Mutations in an antibody Fv directed at a DUF1311 domain-containing protein

Target, a DUF1311 domain-containing protein from Alphaproteobacteria: MPARLTLSLAFAALIGCSAAEAASFNCAKASAPDEYAICANPSLSNMDTEMATLFRVRMQIPMLMGAKGAAQDEQRAWLQQRTACGASVACLGAAYQRRIEQLNGTISGAMQDYCEKLGICG

Starting Fv: VH: QVQLQQSGPELVRPGVSVKISCKGSGYTFNRHAIHWVKQSHAKSLEWIGVFGLLTGITNYNQKFKGRATMTVDKSSSTAYMELARLTSEDSAIYYCAREQSRSSYRRAIKYWGQGTSVTVSS VL: DIVLTQSPASLAVSLGQRATISCRASESVGDYVTNNLNWFQQKPGQPPKLLISAASNRASGVPARFIGSGSGTDFSLNIHPVEEDDTAMYFCQQDLPDVDTFGGGTKLEIK

In silico complex, binder last:
């Protein structure tokens, strides 16, 4: 990382760079070991943002078979699994990766089903 | 028994500061968050901010940023909120509060201090 | 900031009837794990008391006659049957990851 990258980081400090932000919870409200580790690890924080974004997309798709409650129950169950990781970065990373893949799969499957029913698959 | 004990009533002149204390007992103080909430005489509630003791991260309502300062003394299990440059609009009851659990899905505020009345008069 | 608009500002309900309090959010508050919408009861001289979290989850010790519902931007608190002890102010609150905000409150009186 050359000295020019260091200068860029100095300018980024004026933009209020915060590594402790997660999209699904407020890091100032974090009190559990998993939340602390997510807030302290930028890779995990980024995965949380991706997971939260995918979940929001999943919840916005109309005409999906699942009731809102079922999708929320799935997410709640996954959060319990994440909680069991404690502060283990490896466990948390694996949990996020699996959940992101599940959400992508669900979204892709719904889009395929929707496009087939409407006759608009490309 | 989770308890939050706040400092007593304050009668102050405009332009000065007030510092309210909130002592937590009956739980592990350093593993939770402390919220601060203002309730004006019109019964409206305003969230001032949260101090996450586990992360050391604070989050302020923009309305109070620059005037409110949240601090903690971990050794005495006491949180503080200082409000500067007081006006008559700051006359209110100020509460400290804690979330119901350390679980990432049970984060609602549940435990409240008794409130600290601040009266700003000329 | 997400604005929460409660209605009505006050209502008077006969003992044993149904009280319905509405909370409308300026933006969706249900994009994450749960609907991030809470309900509080406040009696004079007391701090707020948590009734409902996550739109519909009753807090410990809260009677089953308190029912929270809604999602997205439209939420309600139903109290049925209304009892004498329910005379209070009721507030909704959203706790999404950014800034928490409260509704303006609803005063419930028993006729």
């Amino acid at each position: 990382m050359p000295a020019r990258l260091t200068l860029s980081l100095a300018f980024a400090a004026l933009i209020g760079c915060s590594a402790a932000e997660a999209a699904s919870f407020n890091c100032a409200k974090a009190s559990a070991p998993d939340e602390y580790a997510i807030c302290a690890n930028p890779s995990l924080s980024n995965m949380d943002t991706e997971m939260a974004t995918l979940f929001r997309v999943r919840m916005q798709i109309p005409m999906l078979m699942g009731a809102k409650g079922a999708a929320q129950d799935e997410q709640r169950a996954w959060l319990q699994q994440r909680t069991a990781c404690g502060a283990s970065v490896a466990c948390l990373g694996a949990a996020y990766q699996r959940r992101i893949e599940q959400l992508n799969g669900t979204i892709s499957g719904a889009m395929q089903d929707y496009c087939e029913k409407l006759g608009i698959c490309g | 028994q989770v308890q939050l004990q706040q400092s007593g009533p304050e009668l102050v002149r405009p332009g000065v500061s007030v510092k309210i204390s909130c002592k937590g007992s009956g739980y592990t103080f350093n593993r939770h968050a402390i919220h601060w909430v203002k309730q004006s005489h019109a019964k409206s509630l305003e969230w001032i901010g949260v101090f996450g003791l586990l992360t050391g991260i604070t989050n302020y309502n923009q309305k109070f940023k620059g005037r409110a300062t949240m601090t903690v003394d971990k050794s005495s299990s006491t949180a503080y909120m200082e409000l500067a440059r007081l006006t008559s609009e700051d006359s209110a009851i100020y509460y400290c509060a804690r979330e119901q659990s350390r679980s990432s899905y049970r984060r609602a505020i549940k435990y409240w201090g008794q409130g600290t009345s601040v009266t700003v008069s000329s | 900031d997400i604005v929460l608009t409660q209605s009505p500002a006050s209502l008077a309900v006969s003992l044993g009837q149904r009280a319905t309090i509405s909370c409308r959010a300026s933006e969706s508050v249900g994009d994450y794990v749960t609907n991030n919408l809470n309900w509080f009861q406040q009696k004079p001289g007391q701090p707020p008391k948590l009734l409902i979290s996550a739109a519909s989850n009753r807090a410990s010790g809260v009677p089953a006659r308190f029912i929270g519902s809604g999602s997205g931007t439209d939420f309600s608190l139903n109290i049925h049957p209304v009892e004498e002890d329910d005379t209070a102010m009721y507030f909704c609150q959203q706790d999404l990851p950014d800034v928490d905000t409260f509704g303006g409150g609803t005063k419930l009186e028993i006729k």

The site centers on a stretch of the target from N26 to Y36, where a loop carrying S31 links short helical segments bearing K29 and E35. Beside it lies a helix presenting Q75, L79 and R82. Initially, CDR-H2 of the heavy chain (HC) lies against C27, A28 and Y36, while CDR-H3 reaches K29, S31, E35 and R82. In the light chain (LC), CDR-L3 meets N26 and K29, and CDR-L1 rests on Q75 and L79.

Binder residues are marked HC or LC and numbered sequentially along each chain; unmarked residues belong to the target. All structures and effects come from computational prediction, and none is measured.

Step 1 changes Y to Q at LC position 32, in CDR-L1, and the model suggests that affinity stays where it was. The tyrosine only grazes F55, as does the glutamine, so the ring probably contributes little. Nearby, LC G30 gains a backbone hydrogen bond to Q72 and LC V33 reaches S24 and M51, while HC R107 stops packing against K29. The starting design is kept.

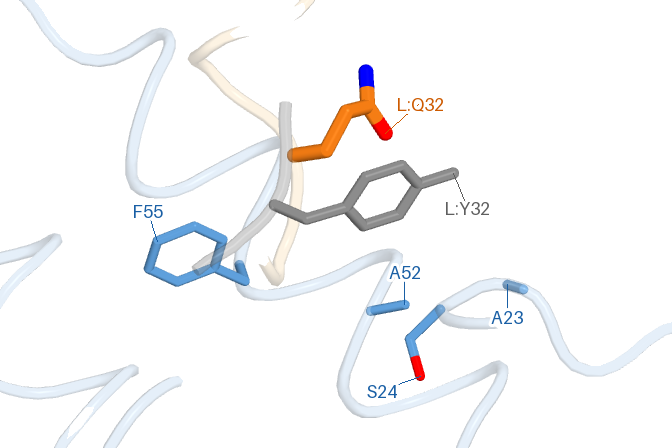
Y to Q at LC position 32 beside target A23, S24, A52 and F55, with the old side chain gray, the new one orange and target residues blue. Throughout, dashed lines are the polar contacts of just the one model drawn; the description keeps to bonds found in a majority of the models.

After step 2, N to T at HC position 30, the binder is expected to match the starting design in affinity. Neither residue makes lasting contact with the target from this CDR-H1 position, which fits a neutral exchange of small polar side chains. The mutation is not kept.

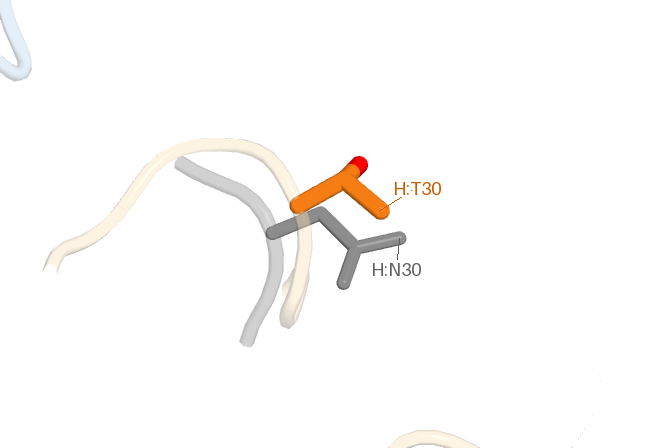
N to T at HC position 30, with no target residue near enough to be drawn.

Step 3 combines G to N at HC position 52 with R to L at HC position 102, and the predicted effect on binding is unfavorable. Beforehand, HC G52 in CDR-H2 shares a backbone hydrogen bond with A28, and HC R102 in CDR-H3 lies against S31 and bonds to it through its own backbone. The mutant cannot be placed reliably on the target. Asparagine may crowd the close approach to A28, or leucine may suit the polar loop poorly, but the effects cannot be separated. Both mutations are dropped.

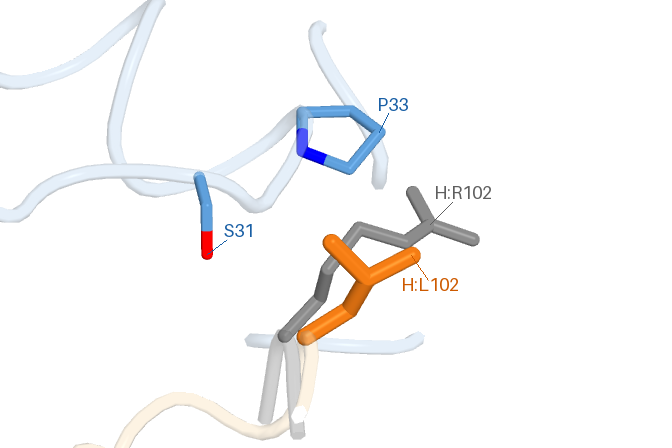
R to L at HC position 102, with target S31 and P33.

In step 4, P to S at LC position 97, modelled affinity remains about the same. The CDR-L3 proline rests against F25 and N26 and makes a backbone hydrogen bond to N26, whereas serine merely brushes K29. HC R107 also loses its bond to the K29 backbone. The contacts do not explain why these losses cost so little, and the starting design stands.

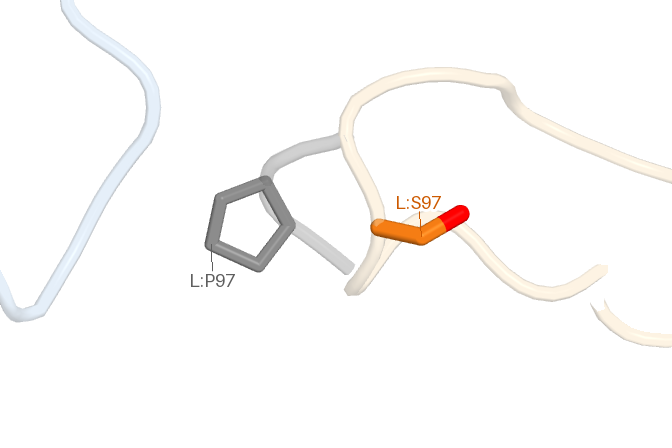
P to S at LC position 97, with the old binder laid onto the new pose and no target residue close enough to show.

With step 5, R to K at HC position 107, the binder is predicted to gain affinity. The CDR-H3 arginine packs against K29, hydrogen-bonds to its backbone and forms a salt bridge with E35. Lysine keeps both polar interactions and trades the packing for a hydrogen bond to S31, while LC V33 picks up S24. The compact amino group may fit this loop better than the broad guanidinium of arginine. This becomes the best design so far.

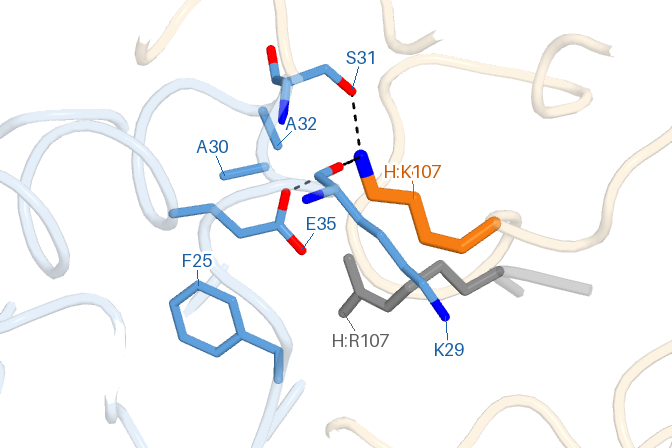
R to K at HC position 107, among target F25, K29, A30, S31, A32 and E35.

For step 6, D to Y at LC position 95, the computed effect on binding is neutral. The CDR-L3 aspartate scarcely meets K29, while tyrosine lies against it, as aromatic rings often do along lysine side chains. Packing is also gained at S31, E35 and F55, but HC T55 leaves Y36 and LC P97 leaves S24. These shifts may cancel, and the mutation is not retained.

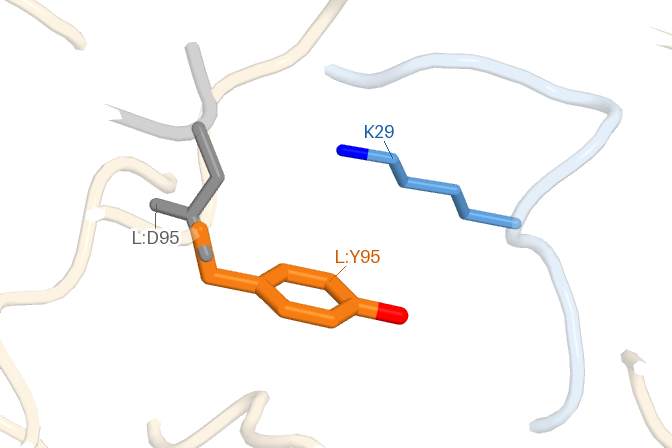
D to Y at LC position 95, next to target K29.

Step 7 pairs L to Y at HC position 54 with V to A at LC position 33, which the model suggests leaves affinity essentially unchanged. In CDR-H2, tyrosine keeps the leucine's contact with Y36 but not with S31. In CDR-L1, alanine sits against Q75 and R76, where valine touched S24 and L79. HC S104 exchanges packing for a hydrogen bond at E35, and HC T55 loses its bond to the C27 backbone. Contacts are rearranged without evident benefit, and neither mutation is kept.

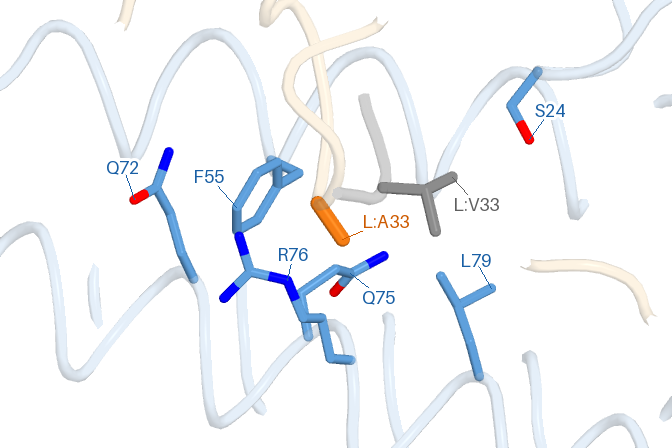
V to A at LC position 33, with target S24, F55, Q72, Q75, R76 and L79.

After step 8, G to A at LC position 30, the binder is expected to lose affinity relative to the best design so far. The glycine backbone here hydrogen-bonds to Q72, whereas alanine has no stable contact. LC Y32 settles against S24, A52 and F55, but packing is lost between LC V33 and S24, HC T55 and Y36, and HC S104 and E35. In this setting, the added methyl group may shift CDR-L1 and disturb the wider fit. The mutation is discarded.

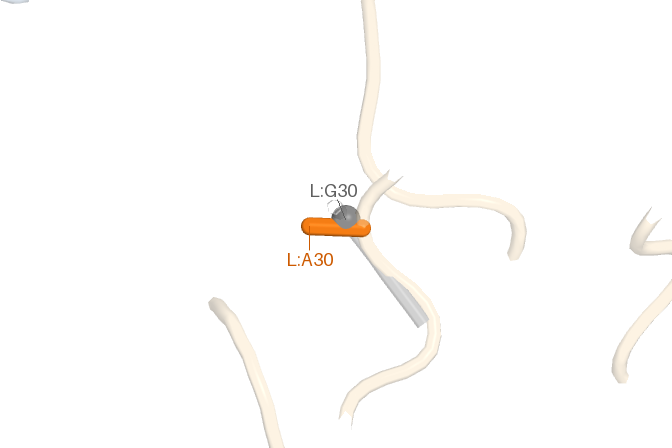
G to A at LC position 30, with the old binder superposed on the new pose and no target residue within drawing range.

Step 9 introduces L to G at HC position 54, Y to Q at LC position 32 and P to G at LC position 97, with a favorable predicted effect on binding. HC G54 gives up the leucine's packing against S31 and Y36, keeping only a faint touch on Y36, to which HC R31 now makes a backbone hydrogen bond. LC Q32 lies against F55 and hydrogen-bonds to Q75, where tyrosine only skimmed the surface. LC G97 loses the proline's packing from S24 to N26 but bonds through its backbone to K29 as well as N26. LC V33 moves from S24 and L79 to Q72 and R76.

Smaller side chains may let the loops approach closely enough for these bonds. No single mutation can be credited, and the glutamine alone was neutral in step 1. All three enter the best design so far.

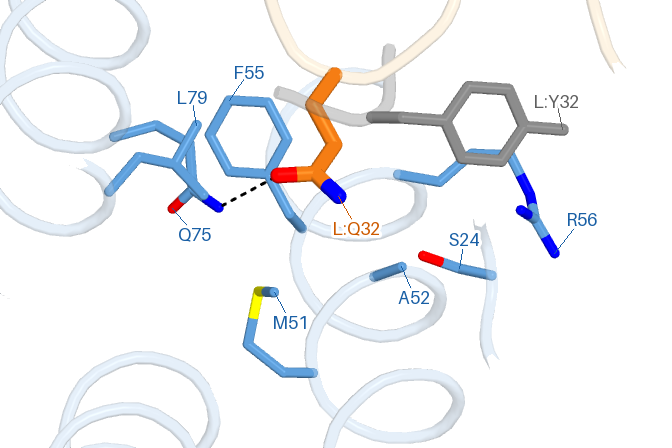
Y to Q at LC position 32, with target S24, M51, A52, F55, R56, Q75 and L79.

In step 10, R to N at HC position 31 and Y to G at HC position 105 together raise modelled affinity. In CDR-H1, asparagine preserves the backbone hydrogen bond to Y36, which needs no particular side chain. In CDR-H3, glycine gives up the tyrosine's bond to the Q80 backbone and has no persistent contact at this stage. Shedding bulk may ease the fit, although the contacts do not account for the gain. Both mutations are carried forward.

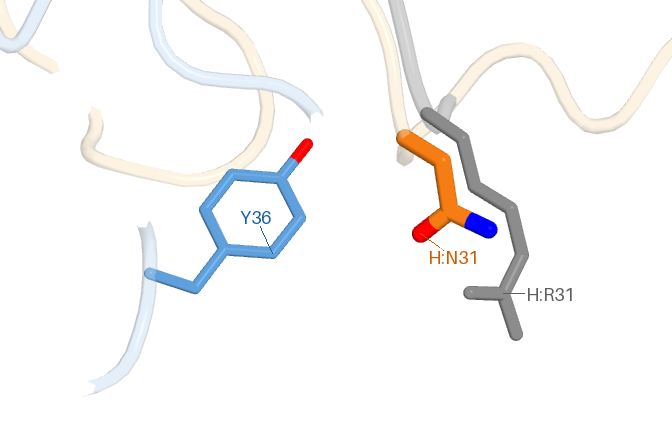
R to N at HC position 31, beside target Y36.

Following step 11, G to L at LC position 30, the binder is predicted to exceed the best design so far in affinity. Neither residue holds a contact with the target, and HC K107 loses its hydrogen bond to S31 and its salt bridge with E35, so the contacts offer no explanation. Unlike in step 8, the glycine has no bond to Q72 left to lose, which may be why a side chain is now tolerated. The leucine is kept.

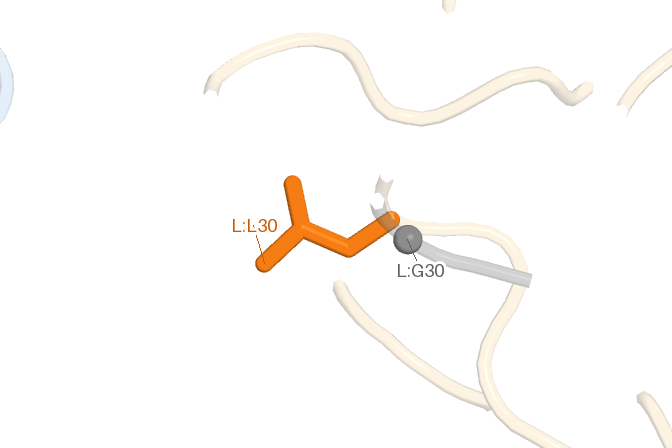
G to L at LC position 30, with no target residue near enough to appear.

Step 12 makes N to G at HC position 30 and I to V at HC position 57, and the computed effect on binding is unfavorable. Glycine removes a marginal contact with Y36, while valine in CDR-H2 still covers C27 and A28, as isoleucine did. Further away, HC H35 parts from K29, and HC S101 and HC R102 lose hydrogen bonds to S31. A looser hold on this central stretch may be the cause, though it cannot be assigned to either mutation. Neither is kept.

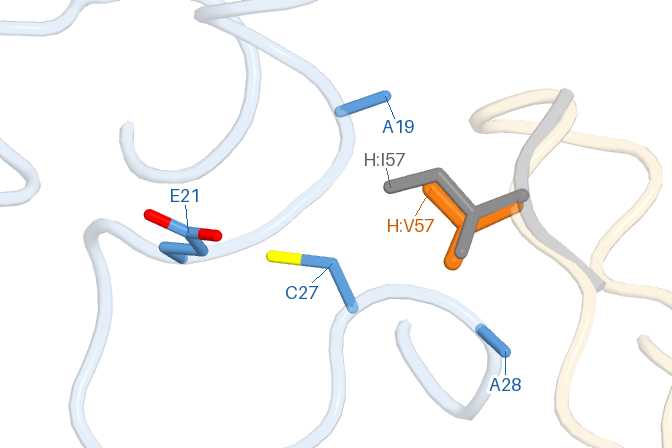
I to V at HC position 57, with target A19, E21, C27 and A28.

Step 13 combines H to Y at HC position 32, I to M at HC position 34 and V to L at LC position 29, and the model suggests lower affinity than before. The histidine grazes Y36, and tyrosine does little more, also brushing S31. The other positions make no stable target contact before or after, so they may act through loop shape. HC E99 and HC K107 gain bonds to S31, and the E35 salt bridge returns. These apparently fail to offset the loss of HC H35 against K29, HC T55 against C39 and the HC S101 backbone bond to S31. All three mutations are dropped.

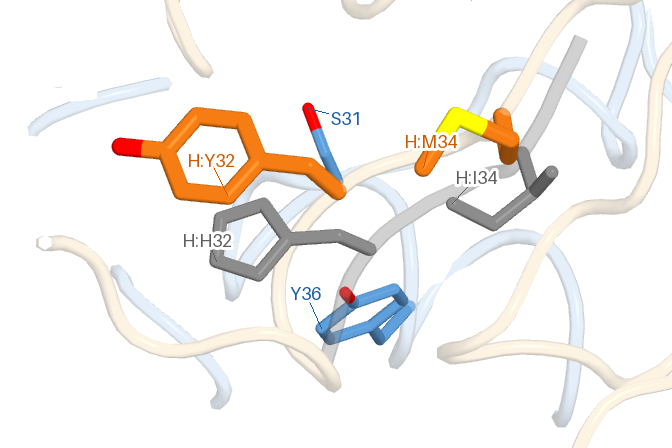
H to Y at HC position 32 and I to M at HC position 34, with target S31 and Y36.

After step 14, T to I at HC position 58 and N to K at LC position 36, expected affinity is level with the best design so far. The threonine's slight contact with A28 disappears, and neither residue at LC position 36 engages the target. HC E99 and HC K107 gain bonds to S31, and HC R102 gains a backbone bond with A32. Against this, HC T55 leaves C39, HC K107 leaves K29 and HC S101 loses its bond to S31. The exchange seems balanced, and the mutations are not adopted.

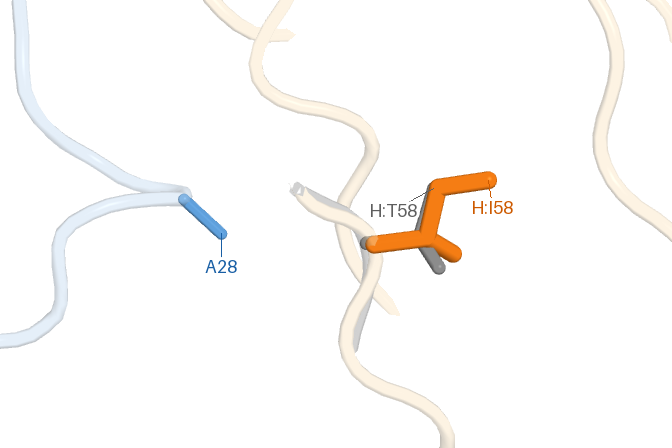
T to I at HC position 58, near target A28.

The best design overall is that of step 11, carrying HC N31, G54, G105 and K107 and LC L30, Q32 and G97. It is predicted to bind far better than the starting design, with a confidently modelled interface.

Final Fv: VH: QVQLQQSGPELVRPGVSVKISCKGSGYTFNNHAIHWVKQSHAKSLEWIGVFGLGTGITNYNQKFKGRATMTVDKSSSTAYMELARLTSEDSAIYYCAREQSRSSGRKAIKYWGQGTSVTVSS VL: DIVLTQSPASLAVSLGQRATISCRASESVLDQVTNNLNWFQQKPGQPPKLLISAASNRASGVPARFIGSGSGTDFSLNIHPVEEDDTAMYFCQQDLGDVDTFGGGTKLEIK

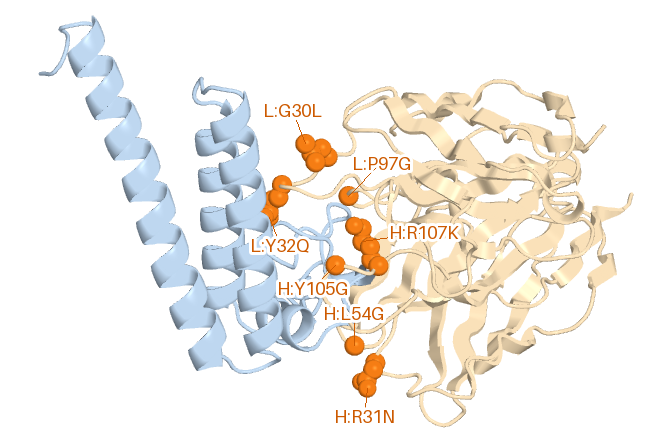
The whole final complex, with the target pale blue, the binder pale orange and side chains that differ from the start shown as orange spheres.

The predictions favor a binder that closely follows the target from N26 to Y36. K29 is held by the negative charge of LC D100, by packing from HC H35 and HC K107, and by backbone bonds from LC D95 and LC G97. Lysine is preferred to arginine at HC position 107, although its salt bridge with E35 does not persist. Aliphatic HC V50 and HC I57 cover the patch at C27 and A28, while HC T55 bonds to the C27 backbone and touches Y36 and C39.

Polar target residues are met by small polar side chains or by backbone. HC N59 bonds to N26, HC S101 and HC R102 to S31, HC N31 to Y36, HC S104 to D34, E35 and R82, and the HC G105 backbone to E35. On the neighboring helices, LC Q32 and LC V33 supply a hydrogen bond to Q75 and compact packing around F55. Glycines at HC positions 54 and 105 and LC position 97 are favored as parts of combinations, and the preference at LC position 30 depends on its surroundings.

The predictions argue against replacing HC G52 and HC R102 together with asparagine and leucine, and against combinations that pull HC H35 from K29 while disturbing the bonds to S31. Added aromatic rings bring no predicted benefit in the variants tried.